The target is a lipase from Amycolatopsis.

Target sequence: MRLRIAATCLAALATLLGAAPSAAEPAGREPIVFVHGLFGSPANFDTMSLRFRLSGYPASELVAFSYNSTGSLTTAANQLATTIQQTLAATGARKVDLVTHSLGGLPSRWCVKFLGGTATVDDWISLGGPNQGGAPGTCPAPGTTACDQATQGSAFLAQLNGGDPTPAPVAHTTFASPCDTVVDEDWTTLDGATHVDVGCVSHFDLVSDRGVFTGVRQAVTG

Starting minibinder sequence: MEIKKITSALDLLKMTNDQLADAVKHVAANPDGKVHEVGNVEVNRDNPDVLRELLEELAEYRRRQ

Modelled complex:
């Protein structure tokens, strides 16, 4: 019946001390990997990273991913999967959160859905991301693989949005603005995601707006 | 010490308490958003309201330490 408790606790403590990481991370906090959009860079998240630092995140838990934003988004997703594994190894964490801007949400969703991200990602956050695809002719880098993949009707989006577009246990949250003139709010929604209207914030200000940061912090620590 | 050029918001963490106090005082005296050259501190000027916010947030954070 209940004869396991005393022996299990002693053996488990000895085993954990021999193999366990040196410190447990605070409850509800994971390292964050930031994923920039088209023509962006890691620097796009410097403001948000500072705000996370002031909220108690150490620099080692805030990783800004860099990738070729005009190339293949499946190539970018494979590179992001490597960065996630490196972040887990360096921090000792079991999962990361993904905070993505614009186009960056698409390779990050590919990671979650197809590259093992359901085991390694706790929260996926999209800021003004074209999750349904942008309308034909609206992508600023026409003729690039990234734009072809991010345009409505692409085979890439059919795979991302087919079946379950928001696979559990990952918590998916989309943030959007009715004043975003680059990515229409209607393009940002996903079945199974929490959707947050951030009020009137321009596409490029999403990463620096204080109200958006407050919402993102609540989502990643909640 | 003087930070000649700051091109990243993360570089604000390098400000001394005296540099930060001078920057916050300058922001209070200049509400129109011209804060990038206070105490020879040059910060990214893409959004001067964001710079003012970050200086105030950093000052509050250090006050609570």

Every structure and effect described here is a computed prediction, and none has been confirmed by experiment.

Is the binder mutation A9L a favourable change for binding the target?

Result: No, predicted binding is far worse, and the starting design remains the current lead. A9, in the binder's first helix, rests against target D46 and T47. Leucine keeps only D46, while binder L10 loses target D46 and binder L12 loses target L50. The larger side chain probably crowds a closely fitting spot.

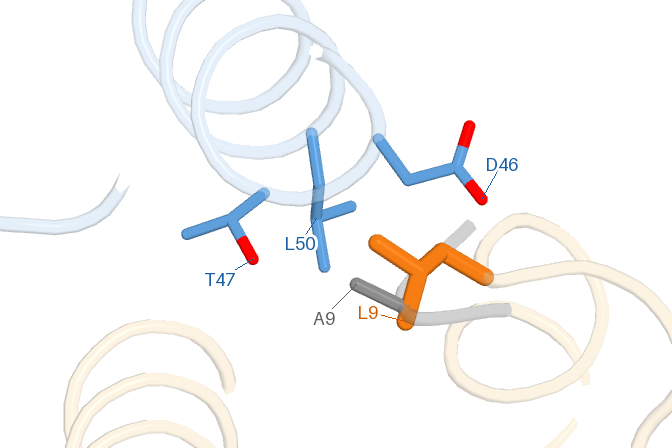
A9L beside target D46, T47 and L50, with the old side chain in grey, the new one in orange and target residues in blue. Here and below, any dashes link polar atoms that lie close in one sampled model; a bond that most other predictions lack is treated as absent in the text.

Is the mutant with E42H and D49K at least as good as the current lead?

Result: Yes, it is predicted to bind better and becomes the current lead. Neither position 42, in the binder's third strand, nor 49, in its third helix, holds a steady target contact before or after. The contacts do not explain the gain, and neither mutation can be credited alone.

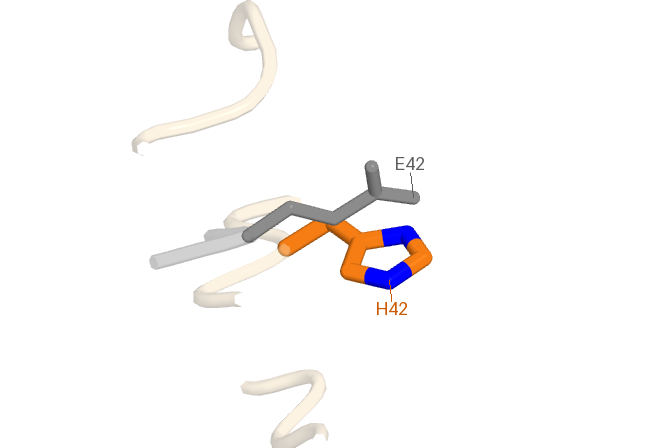
E42H, with no target residue near enough to draw.

Do L10M and E53W together hurt or help binding?

Result: They hurt predicted binding badly. In the current lead, binder L10 lies against target D46, S49 and L50, and binder E53 forms salt bridges with target R51 and R210. The mutant cannot be placed reliably on the target. Tryptophan may be too bulky beside the arginines, or methionine may fit less well than leucine.

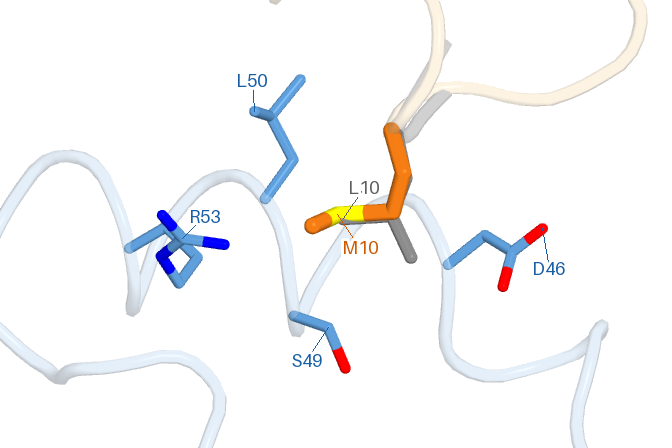
L10M with target D46, S49, L50 and R53.

What verdict would you give V50Y?

Result: Unfavourable; modelled binding goes down. V50, in the binder's third helix, touches S208 in a target loop. Tyrosine keeps that contact, reaches target D209 and hydrogen-bonds to target D205, which also gains a salt bridge from binder K49. These added contacts do not account for the decline, though burying acidic groups beside a large ring may carry a cost.

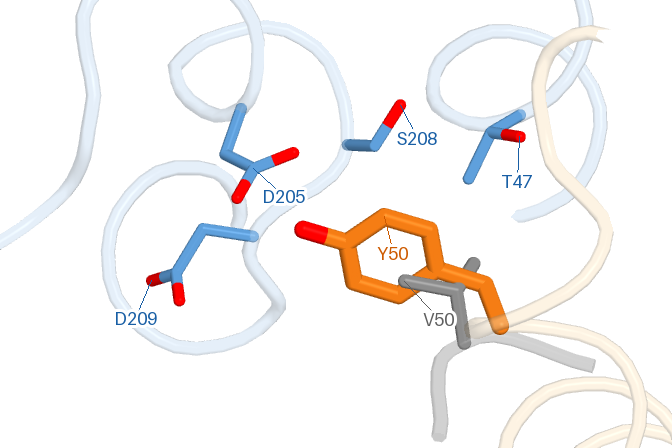
V50Y with target T47, D205, S208 and D209.

Could you say whether E57L is a favourable change?

Result: No, it is strongly unfavourable in the prediction. E57, in the binder's third helix, lies along target R51 and pairs its charge with both R51 and R210. Leucine cannot form salt bridges and only grazes target L54. The binder shifts, and its V50 leaves target S208, suggesting that the glutamate anchors this helix.

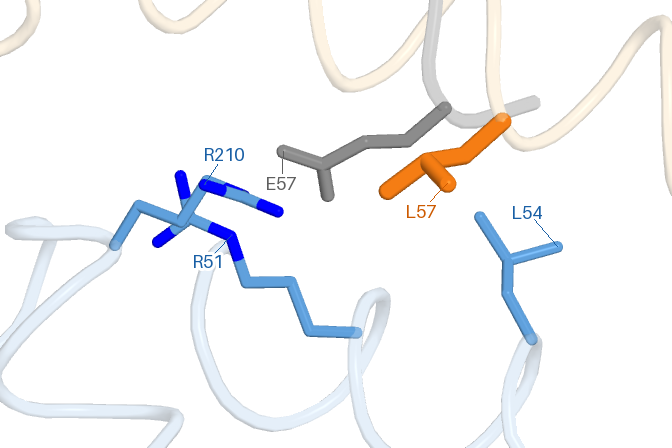
E57L with target R51, L54 and R210.

Suppose you need a binder at least as good as the current lead. Does the K5Y mutant clear that bar?

Result: Yes, it roughly matches the current lead in predicted binding, but is not carried forward. Position 5, in the binder's first strand, has no lasting target contact as lysine or tyrosine. A hydrogen bond appears between binder R45 and target T47 without evident benefit.

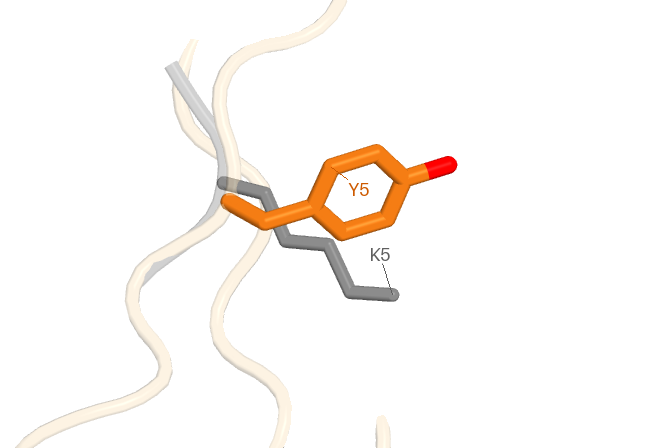
K5Y, with no target residue close enough to show.

Does E53Q hurt or help binding?

Result: Neither; computed binding is about the same, and the current lead keeps E53. In the binder's third helix, glutamine trades the salt bridges to target R51 and R210 for a hydrogen bond to R51, and still leans on R210. A polar side chain of similar size apparently suffices here, even without a charge.

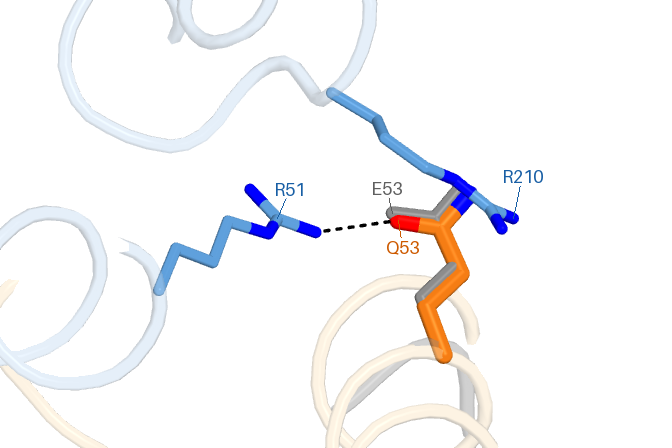
E53Q with target R51 and R210.

What is your verdict on N47D combined with L54G?

Result: Unfavourable; predicted binding falls steeply, and the mutant's placement is uncertain. In the current lead, binder loop residue N47 only brushes target D205, whereas binder L54, in the third helix, nestles against target T47, L50 and R51. Glycine removes that side chain and tends to destabilise helices, making it the likelier cause, although the new aspartate could also repel D205.

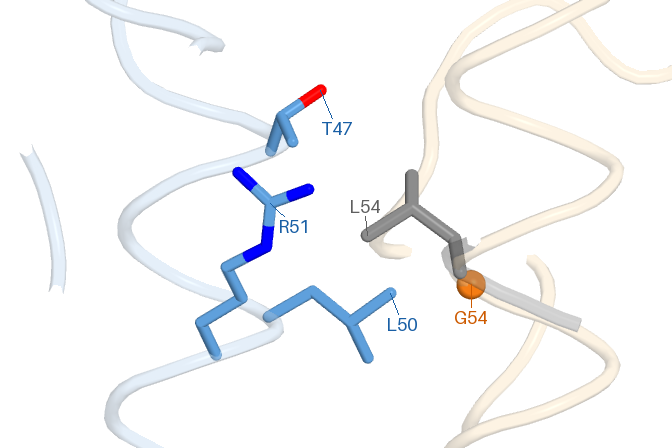
Binder L54G with target T47, L50 and R51.

Would L58Y be a favourable change?

Result: No, it is expected to bind far worse. L58, in the binder's third helix, makes a hydrophobic contact with target L54. Tyrosine still meets that residue, but the binder sits differently, perhaps because the larger ring does not fit the original arrangement.

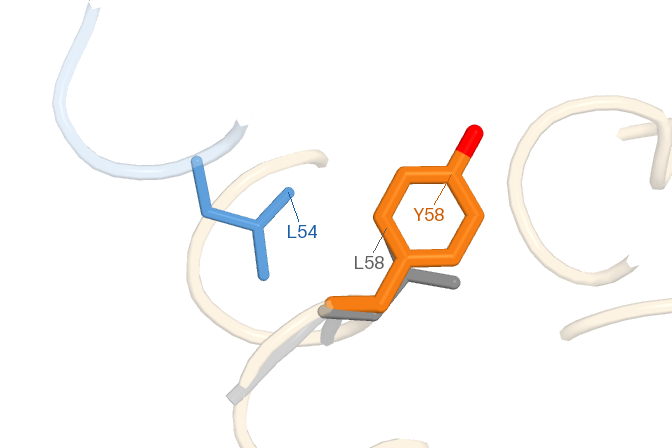
L58Y with target L54.

Does the R45M mutant measure up to the current lead?

Result: Yes, and it surpasses it in predicted binding, so R45M joins E42H and D49K in the current lead. R45, in a binder loop, has only a glancing contact with target T47, and methionine has no steady partner on the target. Removing a positive charge near an arginine-rich surface might help, but the contacts offer no clear explanation.

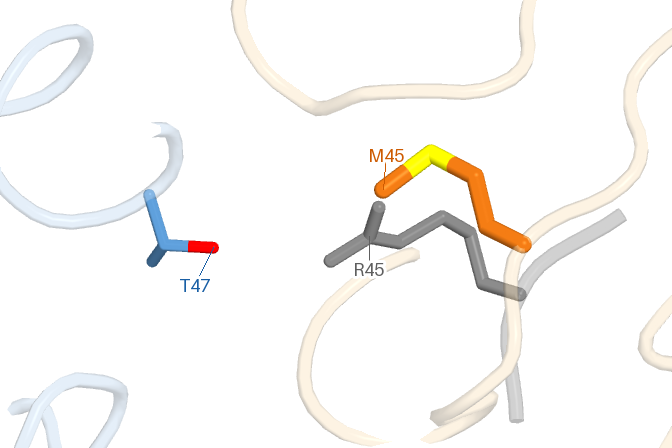
R45M with target T47.

Does pairing E53K with Y61I hurt or help?

Result: It hurts modelled binding severely, leaving no dependable bound arrangement. In the current lead, binder E53 forms a salt bridge with target R51 and touches target R210, while Y61, late in the binder's third helix, covers target L54. Lysine may be repelled by the arginines, and isoleucine may lack tyrosine's reach, but the two effects cannot be separated.

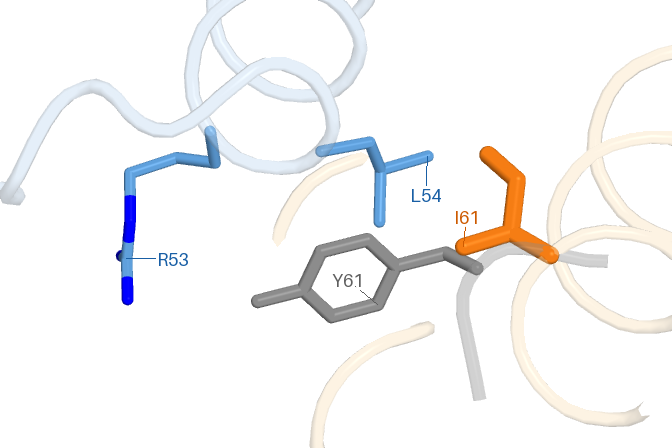
Y61I with target R53 and L54.

How would you judge E53W together with E57M?

Result: Unfavourable; predicted binding drops sharply, and no trustworthy placement emerges. Both binder glutamates facing target R51 and R210 give way to largely nonpolar side chains, which presumably leaves those charges without partners. This agrees with E57L, though neither mutation is tested alone.

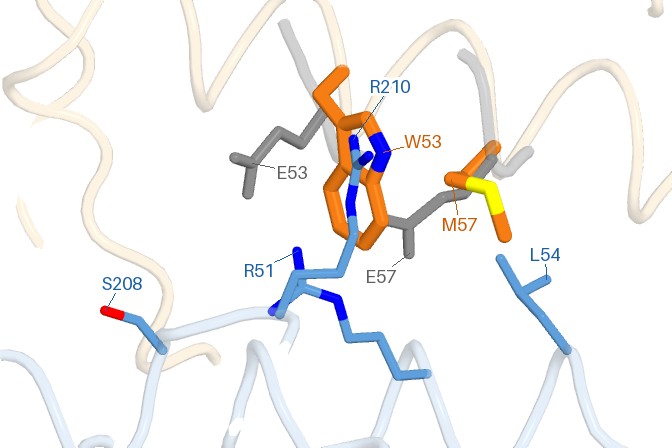
E57M and E53W, overlaid on the earlier design's pose, with target R51, L54, S208 and R210.

Is the combination of M45W and Y61S favourable?

Result: No, computed binding is weaker. Binder position 45 makes no steady target contact with either side chain. At binder position 61, tyrosine lies against target L54, which the short serine scarcely reaches. Lost hydrophobic cover is a plausible cause, but M45W may contribute.

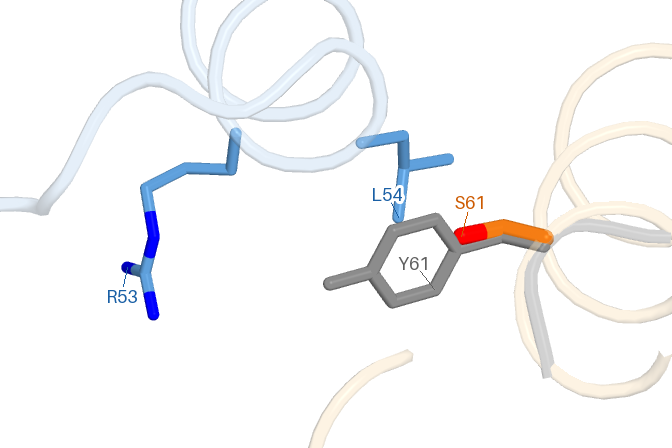
Y61S with target R53 and L54.

Does the mutant with V50M and L54I at least equal the current lead?

Result: No, its predicted binding falls short. Binder position 50 switches from target S208 to target T47. At binder position 54, isoleucine keeps target L50 but loses target T47 and R51. Branching nearer the backbone may spoil the fit that leucine achieves, although either mutation could be responsible.

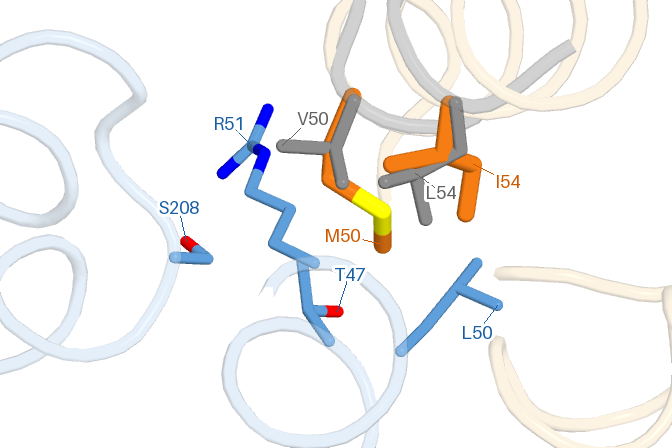
Binder L54I and V50M with target T47, L50, R51 and S208.

With M45 now in the binder, does K5Y hurt or help?

Result: Neither; predicted binding is essentially flat, and the mutation is left out. As before, neither side chain at binder position 5 engages the target steadily.

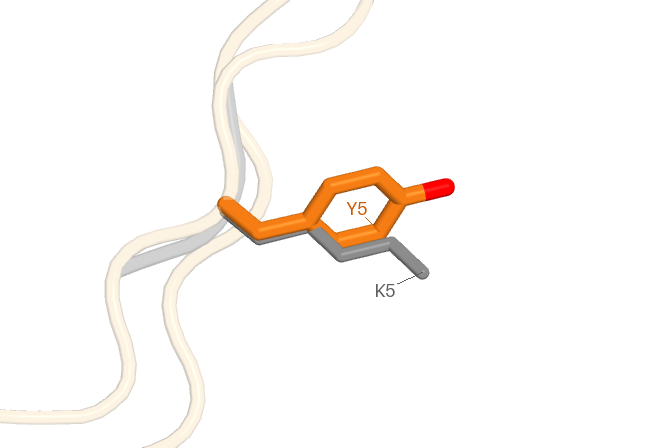
K5Y, with no target residue within drawing range.

The best design of the series carries E42H, R45M and D49K. It is predicted to bind far better than the starting design, with a confidently modelled interface.

Final sequence: MEIKKITSALDLLKMTNDQLADAVKHVAANPDGKVHEVGNVHVNMDNPKVLRELLEELAEYRRRQ

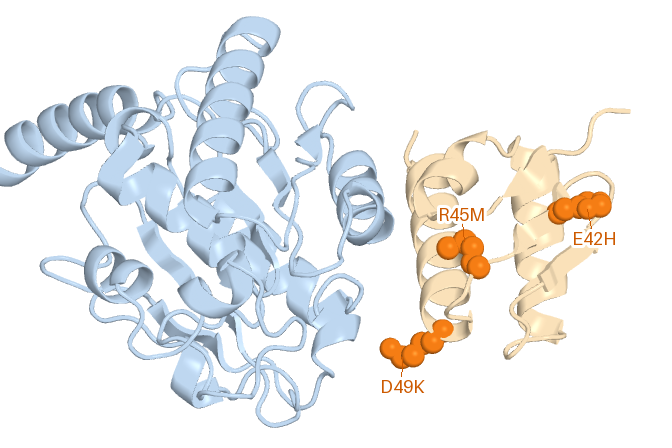
The whole final complex, with the target in pale blue, the binder in pale orange and the E42H, R45M and D49K side chains as orange spheres.

The predictions favour a binder that covers the target's L50 and L54 with hydrophobic side chains and offers polar partners to its R51 and R210. In the binder's first helix, that means a small A9 against target D46 and T47, with L10 and L13 meeting target L50. In its third helix, it means a compact V50 at target S208, L54 across target T47, L50 and R51, and L58 and Y61 on target L54. Glutamate is favoured at binder position 57, bridging both arginines, while position 53 accepts glutamate or glutamine. Binder M45 and the H42 and K49 pair are also favoured, despite making no steady target contact.

The predictions argue against enlarging binder positions 9, 50 or 58, even when this adds contacts, and against making position 57 hydrophobic. Less certainly, since the evidence comes from double mutants, they discourage methionine at binder position 10, tryptophan or lysine at 53, glycine or isoleucine at 54, and smaller side chains at 61.